User: Which surface of this ATPase from Alphaproteobacteria does the nanobody cover?

Target: MRANMQNGTLIKTIFLKATPEKVWSYLTEADKLGEWFHPAKENLKAGSSYALKSASEPDPDCKLCWGEVLKANPFDLLIYSFTHDHLAGHETTVRWDLAPVHGGTQLVMTHSGLEEAADPLGMLASHDAGWDKHFGQLREALT

Starting nanobody: EVQLVESGGGLVQAGGSLRLSCVASGIIDLGNMIAWYRQPPGNERDWVATIVFTYTNYADSVKGRFTVSRDNAKNTLYLQMNSLEPEDTATYYCWDYLESIWGQGTLVTVSS

The two are predicted to dock like this:
């Protein structure tokens, strides 16, 4: 049976010049998330809700995306549900797999559930482009 | 450089209409997610409407009264607001998902 990756699941593999511990801190710590993605109010913690918010004035409390942290195995695996207003509350899942590689980190992001949204191509294309931009910022933050 | 500039705000009586414009510049792709938010005086910024390609979606409070559209030739996003209520009084902002940027806002005041 073939892997079901081509059914509207985004999979991105990037290699970072930072340890898995440092990469993990950038995926889970409130202020570090703001350096490449969006800041959180609190660090992401397994079993808790989270919200990422605008870093910009005039409203730094405006929620941009939110969900629940479903699993957090430090330096190894982070899974959270993910939605925002543009998804109309439609729940998706973002999974982060970390592995050490030659003193750095292989980071694999899997974002599933977008194909089931109201405009599947629009959601896939928009999030594909958005993740590429955020990963560029993540690479810069970790140098 | 990437900018979003809103215009078209003003004073209007309840039941009236206004059309807001958001002009995008730089490399903004209007085919991505672009949205309208509003911030009532003294309150948090709330989502109003989103357009992604041809799909549009609206907050419950504005469904049936507000319509978002775009004109690719003018690189402009519009918000047509009909049957305005005093509760619609706010500064209206457009927001681009990909660049994560806000415009400067345009004030709409709806008098009763």
């Amino acid at each position: 049976m073939r892997a079901n990756m081509q059914n509207g699941t985004l999979i991105k593999t990037i290699f970072l010049k930072a340890t898995p511990e440092k990469v993990w801190s950038y995926l889970t710590e409130a202020d570090k998330l703001g350096e490449w993605f969006h800041p959180a109010k609190e660090n992401l913690k397994a079993g808790s809700s989270y919200a990422l918010k605008s870093a910009s004035e005039p409203d730094p409390d405006c929620k941009l995306c939110w969900g629940e942290v479903l699993k957090a195995n430090p330096f190894d695996l982070l899974i959270y549900s993910f939605t925002h207003d543009h998804l109309a509350g439609h729940e998706t899942t973002v999974r982060w797999d970390l592995a050490p590689v030659h003193g750095g980190t292989q980071l694999v992001m899997t974002h599933s559930g977008l194909e089931e949204a109201a405009d599947p191509l629009g959601m896939l294309a928009s999030h594909d482009a958005g993740w590429d931009k955020h990963f560029g910022q993540l690479r810069e933050a970790l140098t | 450089e990437v900018q979003l500039v809103e215009s078209g705000g003003g004073l209007v009586q309840a039941g009236g209409s206004l059309r807001l414009s958001c002009v995008a510049s730089g490399i903004i792709d209007l085919g991505n997610m672009i949205a309208w938010y509003r911030q009532p005086p003294g309150n948090e910024r709330d989502w109003v409407a989103t357009i992604v390609f041809t799909y549009t979606n609206y907050a419950d409070s504005v469904k049936g009264r507000f319509t978002v559209s775009r004109d690719n030739a003018k690189n402009t996003l519009y918000l047509q607001m009909n049957s305005l209520e005093p509760e619609d009084t706010a500064t209206y902002y457009c927001w681009d998902y990909l660049e994560s940027i806000w415009g400067q806002g345009t004030l709409v005041t709806v008098s009763s």

Model: It covers a largely helical patch formed by target Asp85, His86 and the stretch from Leu121 to Lys133, along with neighboring loops such as the one around Pro58. Numbering runs sequentially along each chain, without an antibody scheme. All structures and outcomes here are computed, and none of these binders has been made or assayed. Each variant is compared with the reference, the best design so far.

User: What happens with Ala35Tyr and Tyr97Gln?

Model: Binder Ala35 in CDR1 grazes target His86, and Tyr97 in CDR3 lightly brushes target Ser126, His127 and Gly130. Predicted binding is far weaker, so the starting design remains the reference. No reliable complex emerges. Tyrosine may be too bulky beside His86, but either mutation could be responsible.

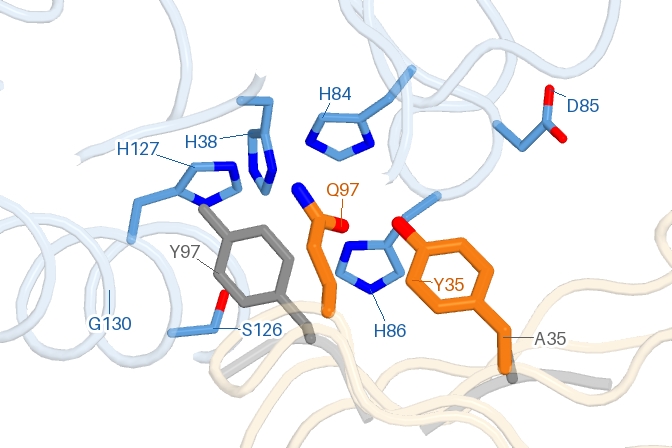
Ala35Tyr and Tyr97Gln near target His86, Ser126 and His127, with old side chains gray, new ones orange and target residues blue. The close-ups each come from a single predicted structure, whose polar contacts are dashed; the text counts only contacts that most of the models share.

User: What about Gly31Val?

Model: Gly31 in CDR1 has no consistent contact with the target. The variant is predicted to bind more weakly and is set aside. Valine just reaches target Ser126 and Ala129, while binder Tyr37 loses its packing against target His86, Thr50 its hydrogen bond to that histidine, and Tyr55 its contact with target Ala118. This suggests a shift in how the nanobody sits.

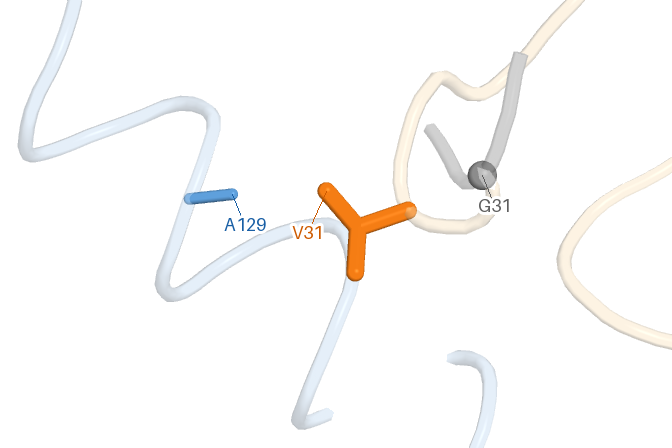
Gly31Val near target Ala129, with the old binder superimposed on the new pose.

User: How do Met33Ile and Tyr55Phe fare together?

Model: Met33 in CDR1 lies against target His84, His86, Met123 and Ser126, and Tyr55 in CDR2 against target Ala118 and Asp119. Predicted binding is about the same, and the reference stays. Isoleucine retains His86 and Ser126, while phenylalanine keeps both of tyrosine's partners, so the hydroxyl appears dispensable.

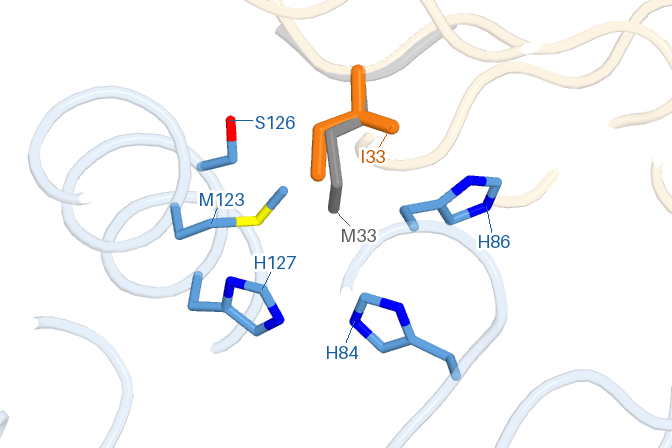
Met33Ile among target His84, His86, Met123 and Ser126.

User: And Asn57Leu?

Model: Asn57 in CDR2 only skims target Asp85 and Ala88. The mutation is predicted to be helpful, and this variant becomes the reference. Leucine rests against target His86, and binder Tyr37 gains a hydrogen bond to the same residue. A nonpolar side chain probably covers the histidine ring better than a small polar amide does.

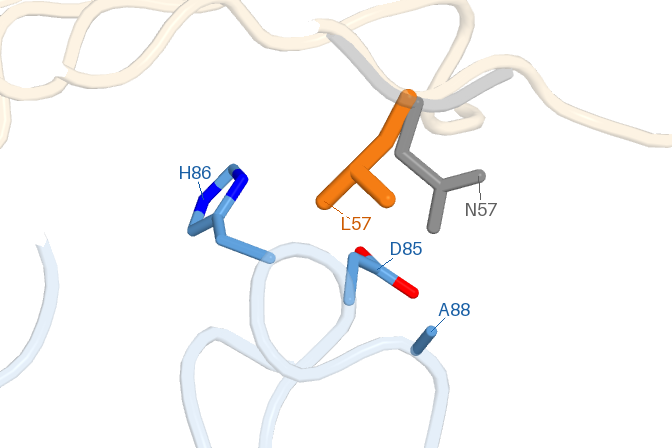
Asn57Leu beside target Asp85, His86 and Ala88.

User: What if Gly31Val comes with Tyr97Phe?

Model: Binder Gly31 still lacks a steady partner, while Tyr97 now sits against target Ser126 and His127. This variant is predicted to bind more tightly, so both mutations enter the reference. Val31 meets target Ala125 and makes a backbone hydrogen bond with Ser126, and Phe97 preserves the ring's contacts. Since valine alone is unfavorable in the starting design, its effect may depend on Leu57 or Phe97, or the gain may come from removing the tyrosine hydroxyl.

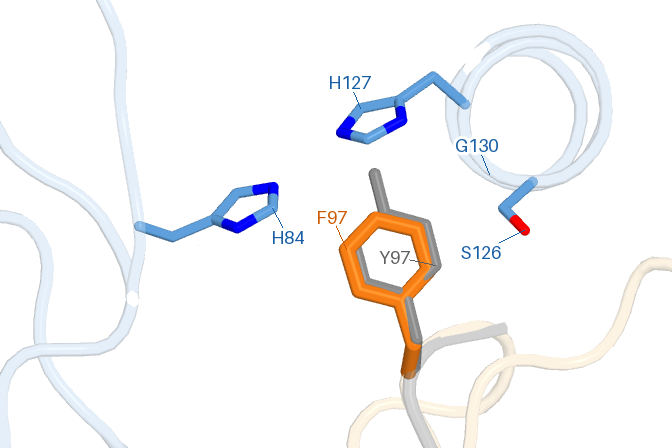
Tyr97Phe near target His84, Ser126, His127 and Gly130.

User: What does Ser100Met do?

Model: Ser100 in CDR3 has only glancing contact with target His38 and His134. The variant is far inferior by the score and is dropped. Methionine lies more fully against both histidines, so the contacts do not explain the loss.

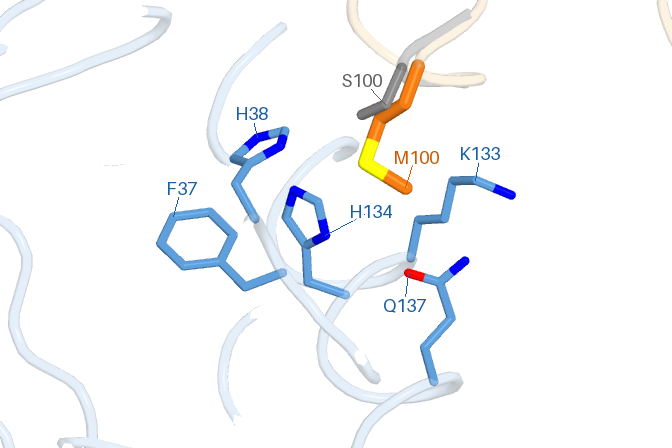
Ser100Met near target His38, Lys133 and His134.

User: How about Met33Phe with Val52Tyr?

Model: Binder Met33 contacts target His86, Met123 and Ser126, and Val52 in CDR2 covers target Gly122. Predicted binding is much weaker, and neither is kept. Phe33 adds target His127 and Tyr52 adds Met123, while binder Arg45 picks up target Pro58. However, binder Phe97 loses both Ser126 and His127. The new rings may crowd the helix face and displace it.

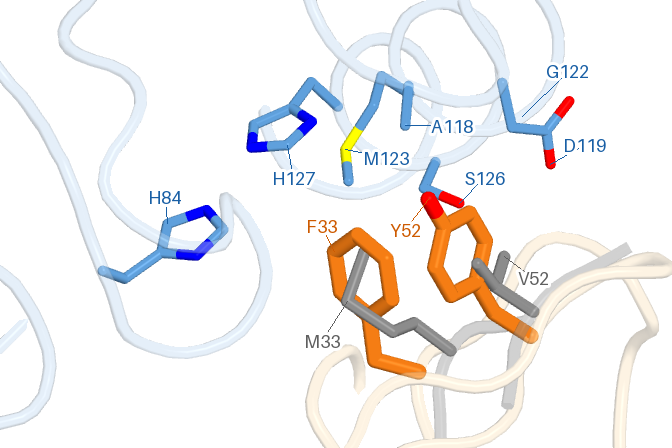
Met33Phe and Val52Tyr by target Gly122, Met123, Ser126 and His127.

User: And Ala35Lys with Tyr55Trp?

Model: Binder Ala35 is just within reach of target His86, and Tyr55 leans on target Ala118 and Asp119. The pair is predicted to be very harmful, leaving the reference unchanged. The nanobody cannot be placed with confidence. Burying a long, charged lysine could be costly, though tryptophan's share is unknown.

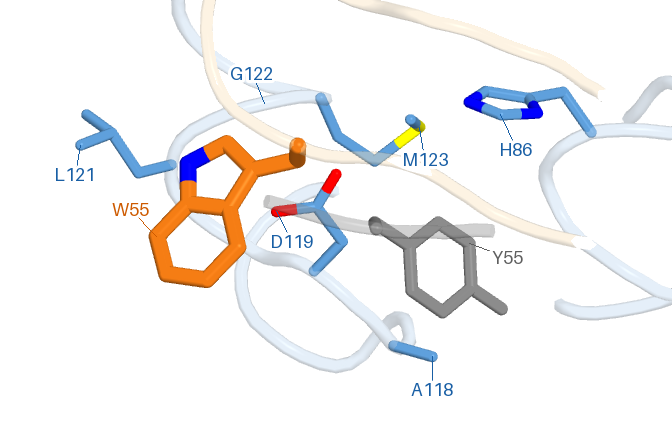
Tyr55Trp near target Ala118, Asp119 and Gly122.

User: What comes of Met33Ile with Glu99Asp?

Model: Binder Met33 touches target His86, Met123 and Ser126, while Glu99 in CDR3 hardly engages target Lys133. The variant is superior by the score, and both mutations are carried forward. Ile33 keeps methionine's partners, and Asp99 forms a salt bridge with Lys133. Elsewhere, binder Arg45 gains target Pro58, and Tyr37 gives up its hydrogen bond to target Asp85. The shorter acid plausibly positions its charge better. That fits the neutral result for the earlier pair containing Met33Ile, although no variant isolates Glu99Asp.

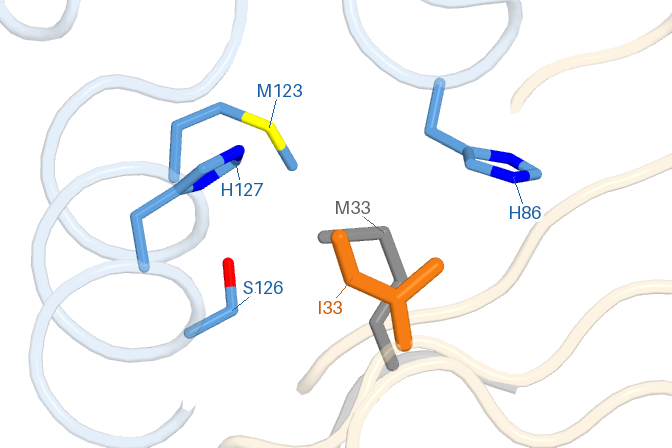
Met33Ile beside target His86, Met123, Ser126 and His127.

User: What about Asp29Ser and Leu30Gly?

Model: Neither CDR1 residue has a lasting contact with the target. Together the mutations are predicted to be harmless, but bring no clear gain and are not adopted. The replacements also stay clear of the target, which probably explains why little changes.

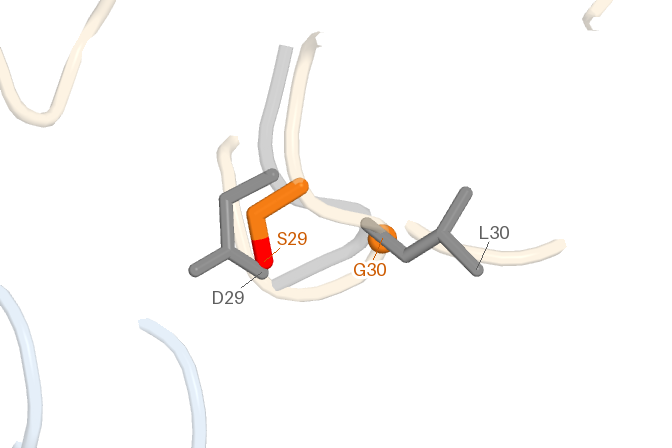
Asp29Ser and Leu30Gly, with no target residue close enough to draw.

User: How do Val31Thr and Phe97Trp compare with the reference?

Model: Binder Val31 rests on target Ala125, and Phe97 on target Ser126 and His127. Predicted binding is weaker, so the reference holds. Threonine keeps Ala125, but tryptophan leaves Ser126 and contacts target His84, His86 and His127. Binder Tyr37 regains its bond to target Asp85, while Arg45 loses target Pro58. The larger ring may alter the fit, or threonine's hydroxyl may suit alanine less well than a methyl does.

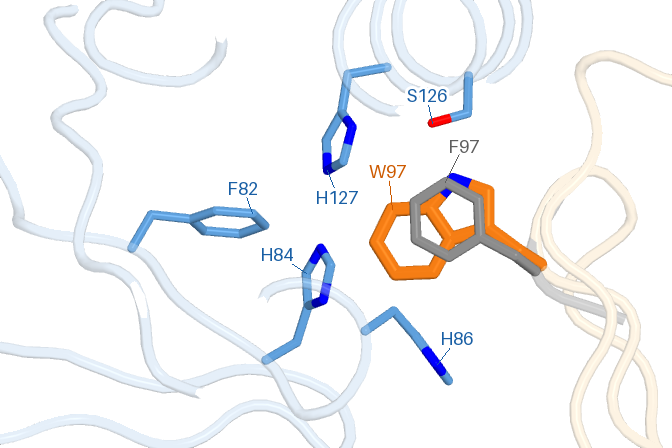
Phe97Trp among target His84, His86, Ser126 and His127.

User: What happens with Ala35Asn and Thr50His?

Model: Both binder residues face target His86: Ala35 grazes it, and Thr50 in CDR2 both lies against it and hydrogen bonds to it. The variant is predicted to bind far more weakly and is discarded. Asn35 hydrogen bonds to His86, and His50 stays against that ring while bonding to target Asp119. Despite these and other gains, binder Tyr37 loses its bond to His86, and Leu57 loses target His86 and Ala88. The larger side chains seem to disrupt the existing arrangement around the histidine.

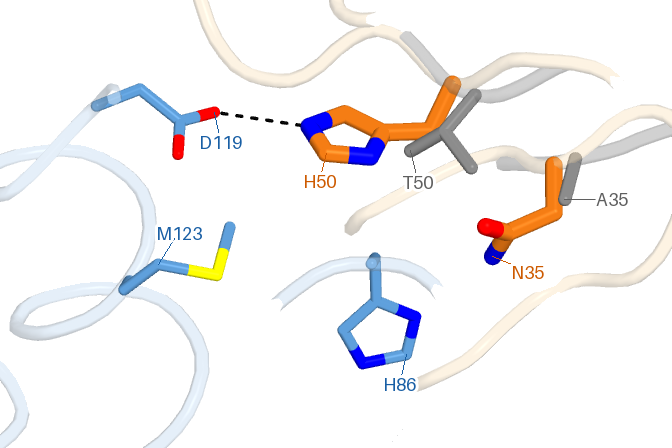
Ala35Asn and Thr50His near target His86, Asp119 and Met123.

User: And Ile33Met with Ala35His?

Model: Binder Ile33 sits against target His86, Met123 and Ser126, with Ala35 at the edge of His86. By the score this variant is greatly inferior, and it is not retained. No trustworthy pose is found. Because earlier references accommodate Met33, crowding by His35 is the likelier cause.

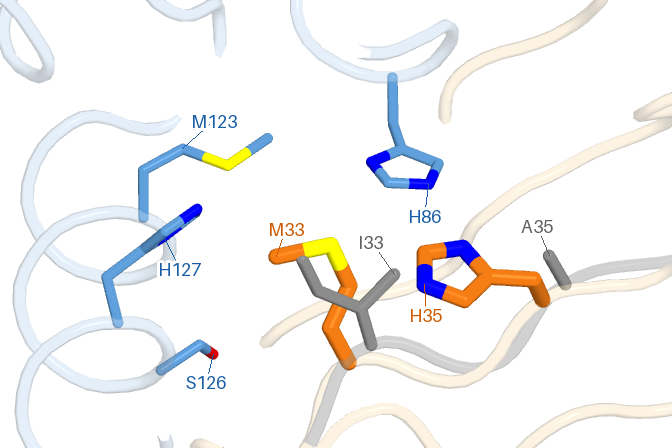
Ile33Met and Ala35His near target His86, Met123 and Ser126.

User: What do Ile33Thr and Val52Ile do?

Model: Binder Ile33 has those same partners, while Val52 now only brushes target Asp119, Gly122 and Met123. Predicted binding is much weaker, and the reference stands. Thr33 keeps His86 and hydrogen bonds to target Ser126 but loses Met123, while Ile52 settles against Gly122 and Met123. Some contacts appear elsewhere, though binder Leu57 loses target Ala88. A hydrogen bond may be poor compensation for nonpolar packing at position 33, and added bulk at 52 may also hurt.

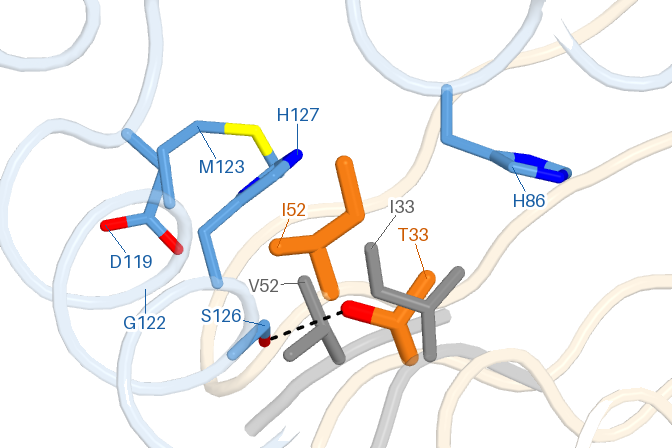
Ile33Thr and Val52Ile by target His86, Gly122, Met123 and Ser126.

User: How about Phe53Gly?

Model: Phe53 in CDR2 lies across target Gly122 and Ala125. Predicted binding is essentially unchanged, and the reference keeps phenylalanine. Glycine makes no steady contact, while binder Tyr37 recovers its hydrogen bond to target Asp85. Either the ring contributes little, or that bond offsets its removal.

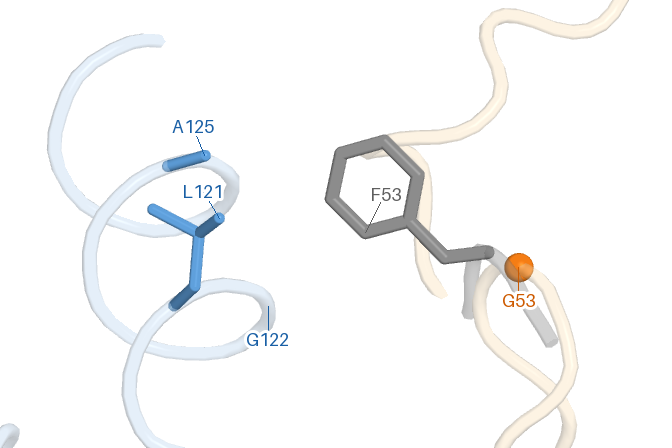
Phe53Gly beside target Leu121, Gly122 and Ala125.

User: What about Thr50Leu with Ser100Asn?

Model: Binder Thr50 touches and hydrogen bonds to target His86, and Ser100 skims target His38 and Ser56. The combination is predicted to be severely harmful and is left behind. There is no dependable pose from which to read contacts. Leucine cannot supply threonine's hydrogen bond, but Ser100Met shows that position 100 is sensitive too, so either could be the cause.

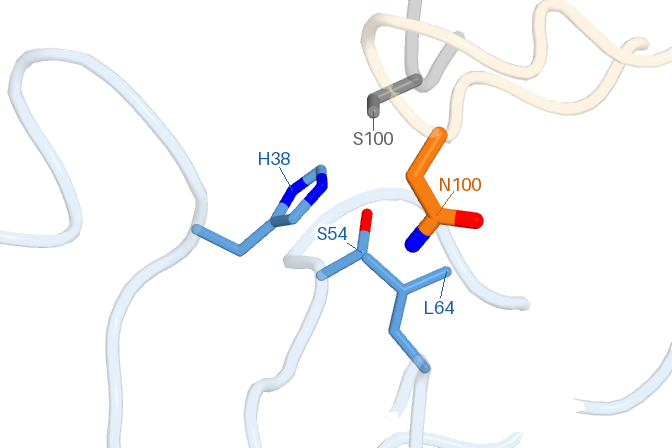
Ser100Asn near target His38, Ser54 and Leu64.

User: Which design is best overall?

Model: It is the reference carrying Gly31Val, Met33Ile, Asn57Leu, Tyr97Phe and Glu99Asp. Its predicted binding is far stronger than that of the starting design, and its interface is modelled with confidence.

Final nanobody: EVQLVESGGGLVQAGGSLRLSCVASGIIDLVNIIAWYRQPPGNERDWVATIVFTYTLYADSVKGRFTVSRDNAKNTLYLQMNSLEPEDTATYYCWDFLDSIWGQGTLVTVSS

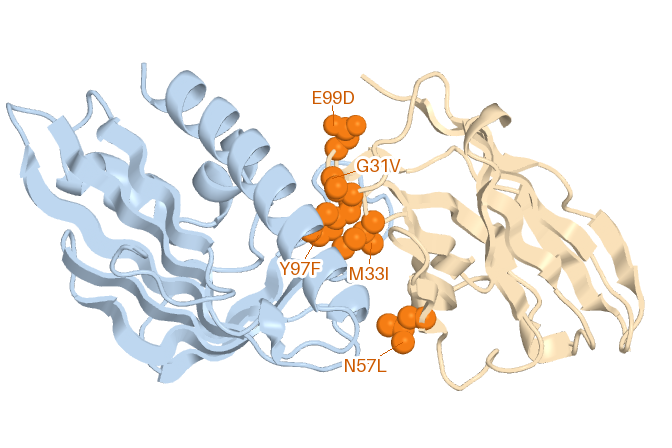
The whole final complex, with the target pale blue, the binder pale orange and side chains that differ from the start as orange spheres.

User: What does this target want from a binder?

Model: The predictions favor a close fit around target His86, with hydrogen bonds from binder Tyr37 and Thr50 and nonpolar packing from Ile33, Leu57 and Trp95. Leucine at 57 has the clearest support, since it helps as a single mutation.

Along the adjacent helix, they favor moderately sized hydrophobic residues: binder Val31 on target Ala125, Ile33 on Met123, and Phe97 on Ser126 and His127. A short acid at binder position 99 pairs with target Lys133. The framework completes the interface, with Arg45 and Trp102 on the target loop around Pro58 and Trp47 on target Asp85, though no variant probes these.

The predictions argue for keeping binder Ala35, Thr50, Val52 and Ser100, as every variant that enlarges one of them fares much worse. They also disfavor variants with phenylalanine or threonine at 33, or glutamine or tryptophan at 97. Apart from Ser100Met, these warnings rest on paired mutations. Binder positions 29, 30 and 53 and the Tyr55 hydroxyl appear tolerant. Extra contacts alone do not ensure stronger predicted binding, particularly when they come at the expense of the fit around target His86 or along the helix.